# Tuning a minibinder for a YbaB/EbfC family protein

The target is a YbaB/EbfC DNA-binding family protein from Promicromonosporaceae.

Target sequence: MGDRRIGPHEADRDGSPTEVRSSGPDEVPSGARWDDDGGYEPDDSDTASDSDTPTTGGLFLRGILDSALPHELGTDDEPERYMVAAVFSRQVASEERALIEGAAARSTLAAHGYPGLGLKVADRRLEISGTNLAMLAAGLATAIAALLRDVEQQVATDREHRDDRRAQWSAAEAERAARVKAEADRVRFE

Starting binder, 64 residues: NLDSEEDRELFDFGVYIVYELMKNGDYSAAEDILYALLDRFPGSEEASRIVLKLLNIVYKRRNA

Modelled complex:
């Protein structure tokens, strides 16, 4: 009991943070945010039918991790091509990852003049191999941003179609079952 | 996002925890907290800038 005291903070904890954080993460609306709507949209209180965090904000890159760049940049030994890592705006859904890492994404970038790139989602980072900072600045960063928007939209569309098909299937099964039950209910045994 | 005193205090406390975790070599946990800060304050350019700087430090130390 002493060590959890649990009660207020003086316990405690230094970690006063612990208490804050444990309530925070769970109770905090992800008002974070895409939310242009998030925190104040009680309408979502009809429960979030598909309220996952990924749908609350757009998928984009916040910035490059310059600490992951080769040390040789700016020197006589600078490589022509290298990996650039950038941080996503949010966690990436598995369907989004599959599209980002798939051949269609690379073909789209190749069609825009950027063949030979690799795209890998590592945790919350996009690792872009076979590029350089000049390519990114000259148009590739914009092309990748557009690609990510398209991936997000494609996943949303695919989910909607799947949900519609499931709903139709469920309704049809309910009608079939009701018809069979009505037919069975008419059977009499003397 | 970091406009209220409460939000600034929460953010500053998260950053403090990140520094403590880095001091203890817990870089994976520090990274997790940094991502949580991005999620909690997604519209704040100030928060994003600070978190990206700290992610660079964590990444460098974790991979050193």
């Amino acid at each position: 009991m002493g060590d959890r005291r649990i009660g207020p903070h003086e316990a405690d904890r230094d970690g006063s943070p612990t208490e804050v954080r444990s309530s925070g993460p769970d109770e905090v609306p992800s008002g974070a945010r895409w939310d242009d709507d998030g925190g104040y949209e009680p309408d979502d209180s009809d429960t979030a039918s598909d309220s996952d965090t990924p749908t609350t904000g757009g998928l984009f890159l916040r910035g490059i991790l310059d600490s992951a760049l080769p040390h040789e940049l700016g020197t006589d030994d600078e490589p022509e091509r290298y990996m650039v890592a950038a941080v996503f705006s949010r966690q990436v859904a598995s369907e989004e990852r599959a599209l980002i890492e798939g051949a269609a994404a690379r073909s789209t970038l190749a069609a825009h003049g950027y063949p030979g790139l690799g795209l890998k989602v590592a945790d919350r980072r996009l690792e872009i191999s076979g590029t350089n900072l000049a390519m990114l600045a000259a148009g590739l960063a914009t092309a990748i941003a557009a690609l990510l928007r398209d991936v997000e939209q494609q996943v949303a569309t695919d989910r909607e179609h799947r949900d519609d098909r499931r709903a139709q299937w469920s309704a049809a099964e309910a009608e079939r079952a009701a018809r069979v039950k009505a037919e069975a209910d008419r059977v009499r045994f003397e | 996002n970091l406009d209220s005193e409460e939000d600034r205090e929460l953010f500053d406390f998260g950053v403090y925890i990140v520094y403590e975790l880095m001091k203890n070599g817990d870089y994976s946990a520090a990274e997790d907290i940094l991502y949580a800060l991005l999620d909690r304050f997604p519209g704040s350019e100030e928060a994003s800038r600070i978190v990206l700087k700290l992610l660079n430090i964590v990444y460098k130390r974790r991979n050193a």

The target's site joins a stretch running from R62 to A68 with V87 and the charged trio D123, R124 and R125. The binder meets it with its second and third helices. All structures and binding changes here come from computation, not from experiments. Each mutant is compared with the parent, the best design so far, and changes always refer to the binder.

## L55D

What happens when a leucine in helix 3 becomes aspartate?

Prediction: The change is expected to reduce affinity. L55 rests against the target's V87, and the mutant cannot be placed reliably. A charge probably suits this nonpolar contact poorly.

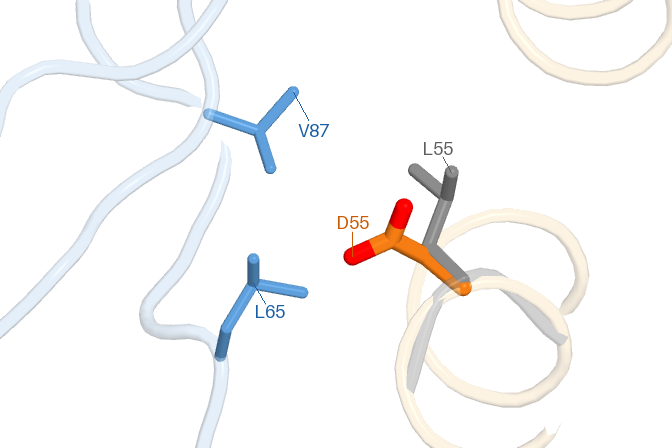
L55D near target L65 and V87, with the old side chain gray, the new one orange and target residues blue. Only one of the repeated predictions is pictured each time, with dashes for its possible hydrogen bonds; the text counts only contacts that most of the models share.

## M22I and L34A

How do these changes in helices 1 and 2 fare?

Prediction: Reduced affinity is expected. Neither original residue holds a steady target contact, yet the binding pose becomes uncertain. Altered packing within the binder is one possible cause.

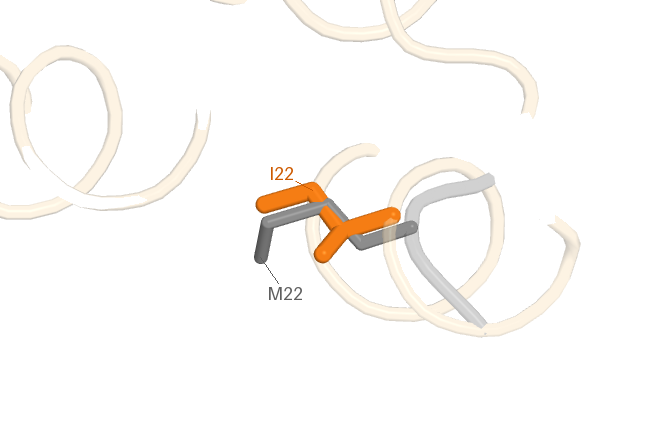
M22I, with no target residue close enough to draw.

## Y35L

Can leucine stand in for tyrosine?

Prediction: Affinity is expected to fall sharply. Y35 lies against the target's R124 and hydrogen-bonds to it through the backbone, while the mutant has no dependable pose. Leucine may lack the flat surface that arginine favors.

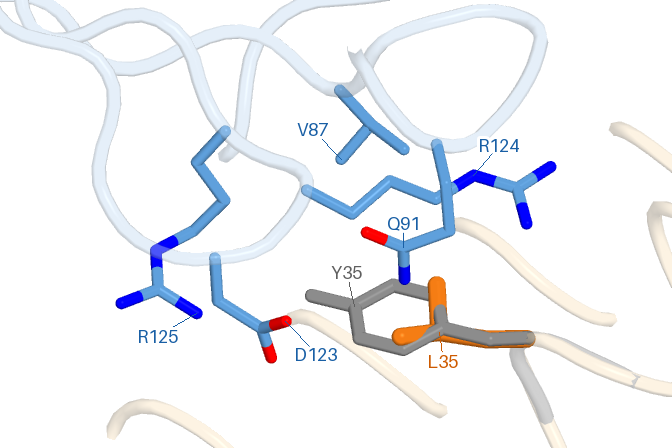
Y35L amid target V87, Q91 and D123 to R125.

## F41K

What does lysine do at the end of helix 2?

Prediction: It is expected to reduce affinity. F41 has no lasting contact with the target, so the contacts do not explain why the mutant's placement becomes unreliable.

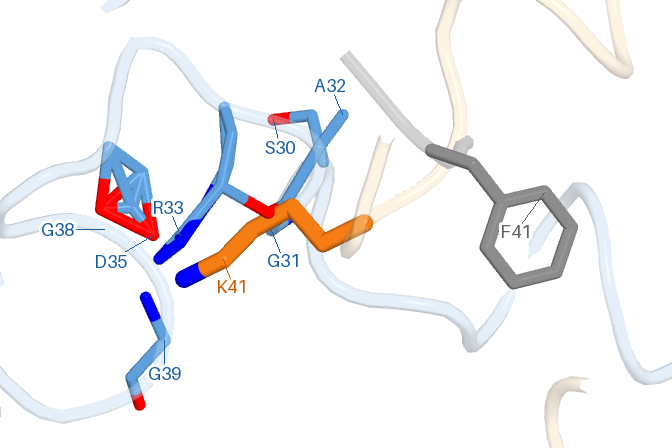
F41K near target residues including S30, R33 and D35.

## D39E and R40L

What follows from lengthening an acid and removing the neighboring charge?

Prediction: The pair is expected to reduce affinity. D39 forms a salt bridge with the target's R124, whereas R40 has no steady partner. No clear pose remains. Glutamate's extra reach may fit poorly, though R40L could also be responsible.

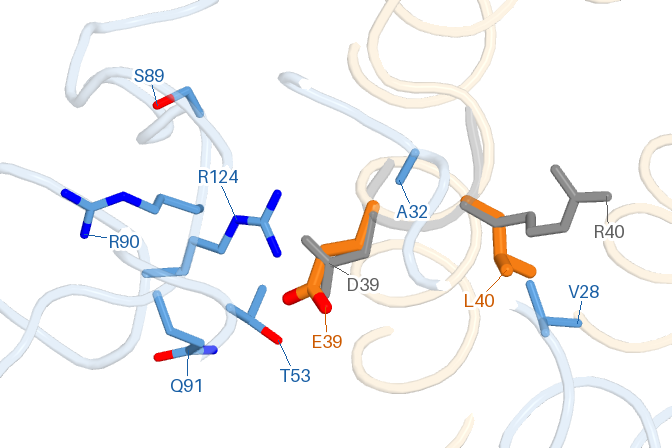
D39E and R40L with target residues including S89, R90 and R124.

## F41V and L55V

How does the binder take two valines?

Prediction: Lower affinity is expected. The mutant finds no convincing placement. Valine may be too short to preserve L55's contact with target V87, but position 41 changes too, so the cause is unresolved.

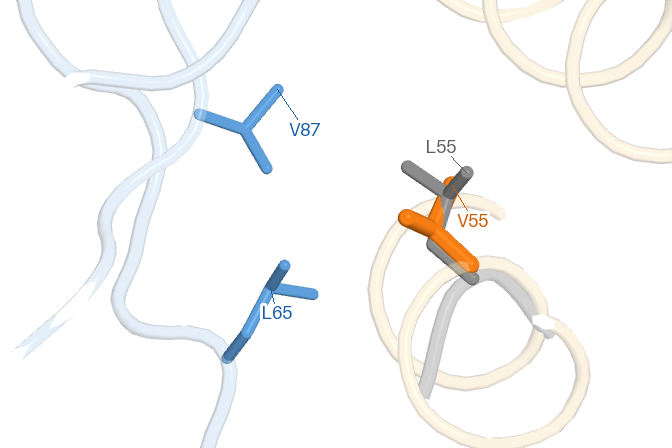
L55V beside target L65 and V87.

## L52M and K60A

What do methionine and alanine bring to helix 3?

Prediction: Together they are expected to enhance affinity. In a new pose, M52 packs against the target's G63 and V87, where L52 met R62 and V87. Position 60 only grazes target S67, before and after. Flexible methionine may fit this surface better, although its effect is not isolated. Both changes enter the parent.

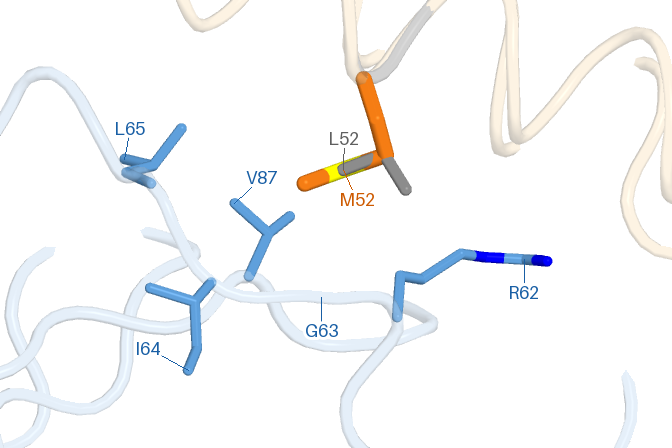
L52M with target R62 to L65 and V87.

## E46Y and L55I

What if an acid turns aromatic and a leucine becomes its isomer?

Prediction: This mutant is expected to reduce affinity. It binds in another pose, where Y46 has no steady contact and E46's likely repulsion from target D36 is gone. However, I55 only brushes target L65 instead of packing against V87. All three replacements of L55 appear in poorer mutants, suggesting that leucine's shape matters.

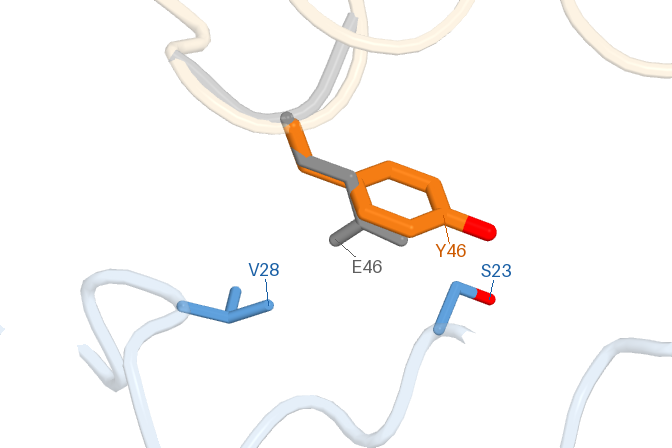
E46Y near target S23 and V28.

## S48V and Y59W

How do two more hydrophobic side chains fare?

Prediction: Enhanced affinity is expected. The binder repositions, and V48 packs against the target's R62, to which S48 hydrogen-bonded. W59 keeps the tyrosine's contacts with target L65 and R125 but loses A68. Added nonpolar surface may help at either position. The parent keeps both.

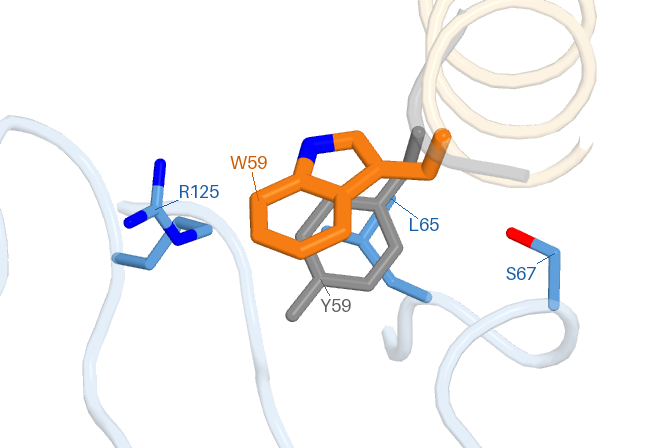
Y59W beside target L65, S67 and R125.

## L38Q and D39N

What happens with two neutral amides in helix 2?

Prediction: A large reduction in affinity is expected. In the parent, L38 lightly touches target V87 and R124, and D39 pairs with R124. The mutant has no reliable pose. Asparagine cannot form that salt bridge, a plausible cause, though glutamine may contribute.

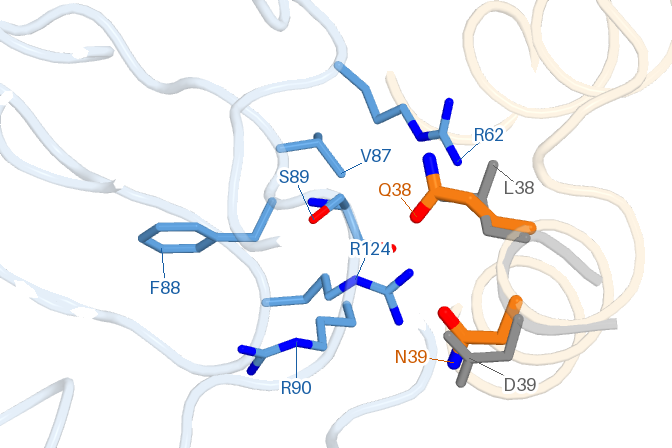
L38Q and D39N with target residues including R62, V87 and R124.

## F11V and Y35Q

What comes of replacing two aromatic rings?

Prediction: The changes are expected to reduce affinity greatly. F11 has no steady target contact, while Y35 leans on target R124, and the mutant's placement is uncertain. Together with Y35L, this suggests that the ring at position 35 is important.

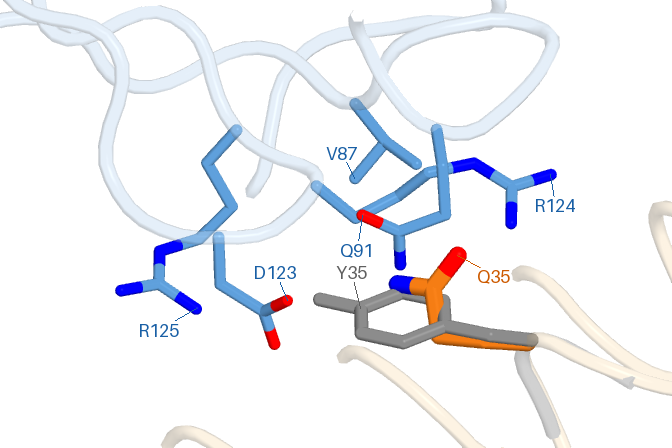
Y35Q near target V87, Q91 and D123 to R125.

## D32R and P42G

What about a charge reversal combined with a more flexible loop?

Prediction: This combination is expected to enhance affinity. D32 sat near the target's like-charged D123; in the new pose, R32 forms a salt bridge with it. G42 retains proline's backbone hydrogen bond to target R62. Turning repulsion into attraction is an appealing explanation, but glycine may share the credit. Both carry forward.

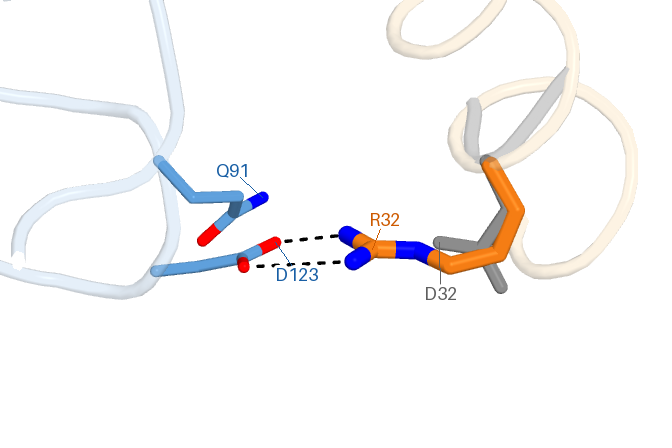
D32R with target Q91 and D123.

## E9Q and E31K

What results from replacing two glutamates?

Prediction: Affinity is expected to stay about the same. Position 9 remains without a steady contact. E31 lies near target D123 and forms a salt bridge with R125, whereas K31, in a different pose, packs and pairs with D123. Trading one bridge for another may balance out. The parent is unchanged.

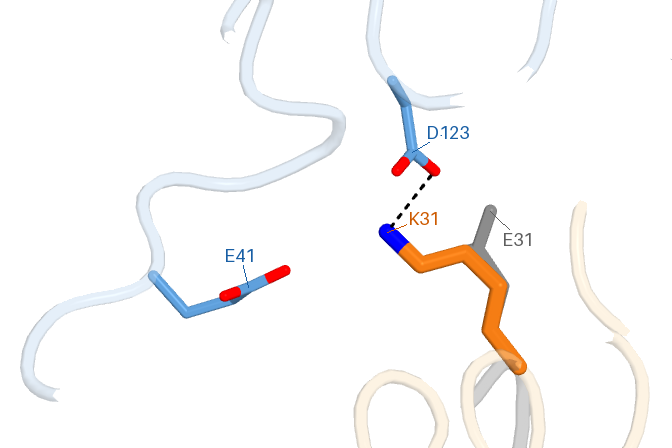
E31K with target E41 and D123.

## N63H

Does histidine near the binder's C-terminus matter?

Prediction: It is expected to enhance affinity. The pose shifts, but neither residue steadily touches the target, so the contacts leave the gain unexplained. H63 joins the parent.

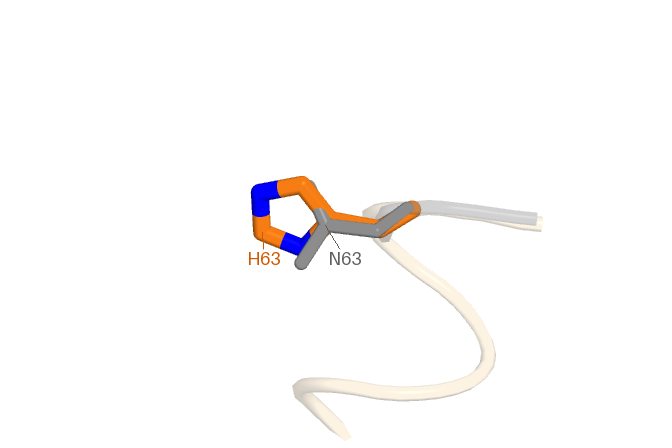
N63H, with no target residue within drawing range.

## N1S and K53E

What do a smaller first residue and a reversed charge in helix 3 do?

Prediction: Little change in affinity is expected. The pose differs and N1's faint contact with target G38 disappears, while position 53 has no steady partner in either form. Neither change is kept from this mutant.

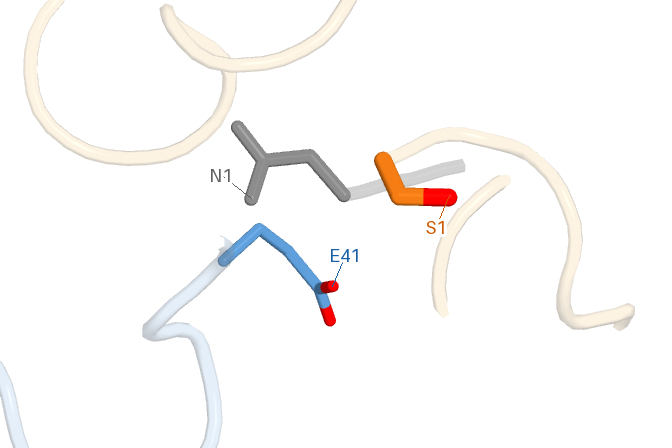
N1S near target E41.

## E5H and G42N

How do histidine in helix 1 and asparagine in the loop fare?

Prediction: They are expected to reduce affinity. Position 5 has no steady target contact either way. As the pose shifts, N42 merely grazes target R62, losing glycine's backbone hydrogen bond, and the binder's L38 stops packing on R62. This looser hold may explain the decline.

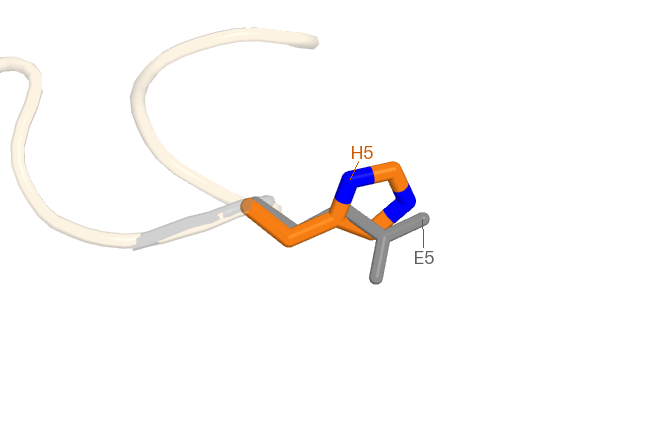
E5H, with no target residue near enough to show.

## N1S, E9R and S28D

What is the effect of three polar substitutions together?

Prediction: The trio is expected to enhance affinity. The pose shifts and N1's slight touch on target G38 is lost, but none of the new residues makes a steady contact. The contacts offer no explanation for the gain. All three are retained.

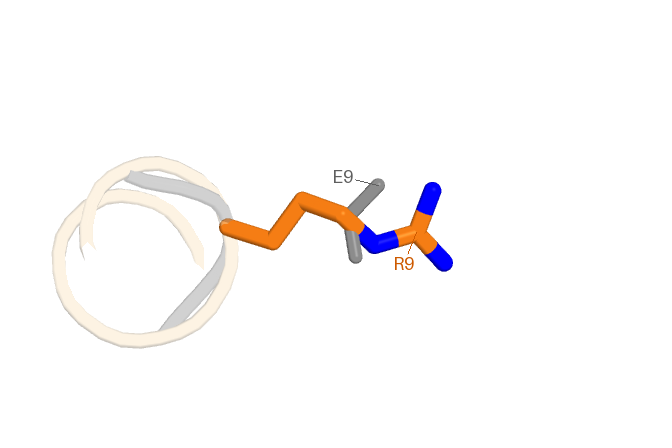
E9R, with no target residue close enough to appear.

## What the target wants

The last mutant is the best overall, with a confidently modelled interface and predicted binding far better than the start. It carries N1S, E9R, S28D, D32R, P42G, S48V, L52M, Y59W, K60A and N63H.

Final binder: SLDSEEDRRLFDFGVYIVYELMKNGDYDAAERILYALLDRFGGSEEAVRIVMKLLNIVWARRHA

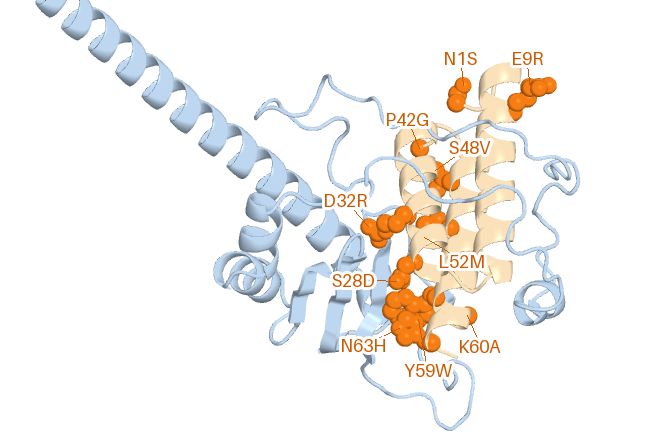
The final complex, with the target pale blue, the binder pale orange and side chains that differ from the start as orange spheres.

Along helix 2, the predictions favor matched charges around an aromatic ring: binder R32 opposite target D123, D39 and Y35 against R124, and E31 paired with R125. Target R62 takes nonpolar packing from binder L38 and V48, plus a backbone hydrogen bond from G42.

Along helix 3, they favor hydrophobic side chains: M52 and L55 on target V87, and W59 against L65, S67, R125 and, in the final model, A68. Binder N56 hydrogen-bonds to target D66 and S67, Y19 packs on V20 and V28, and R61 pairs with E19, although these three binder positions remain untested.

The predictions argue against losing the ring at 35 or replacing L55. More tentatively, they discourage altering D39, putting asparagine at 42, or disturbing hydrophobic residues such as F41, even though it makes no steady contact with the target.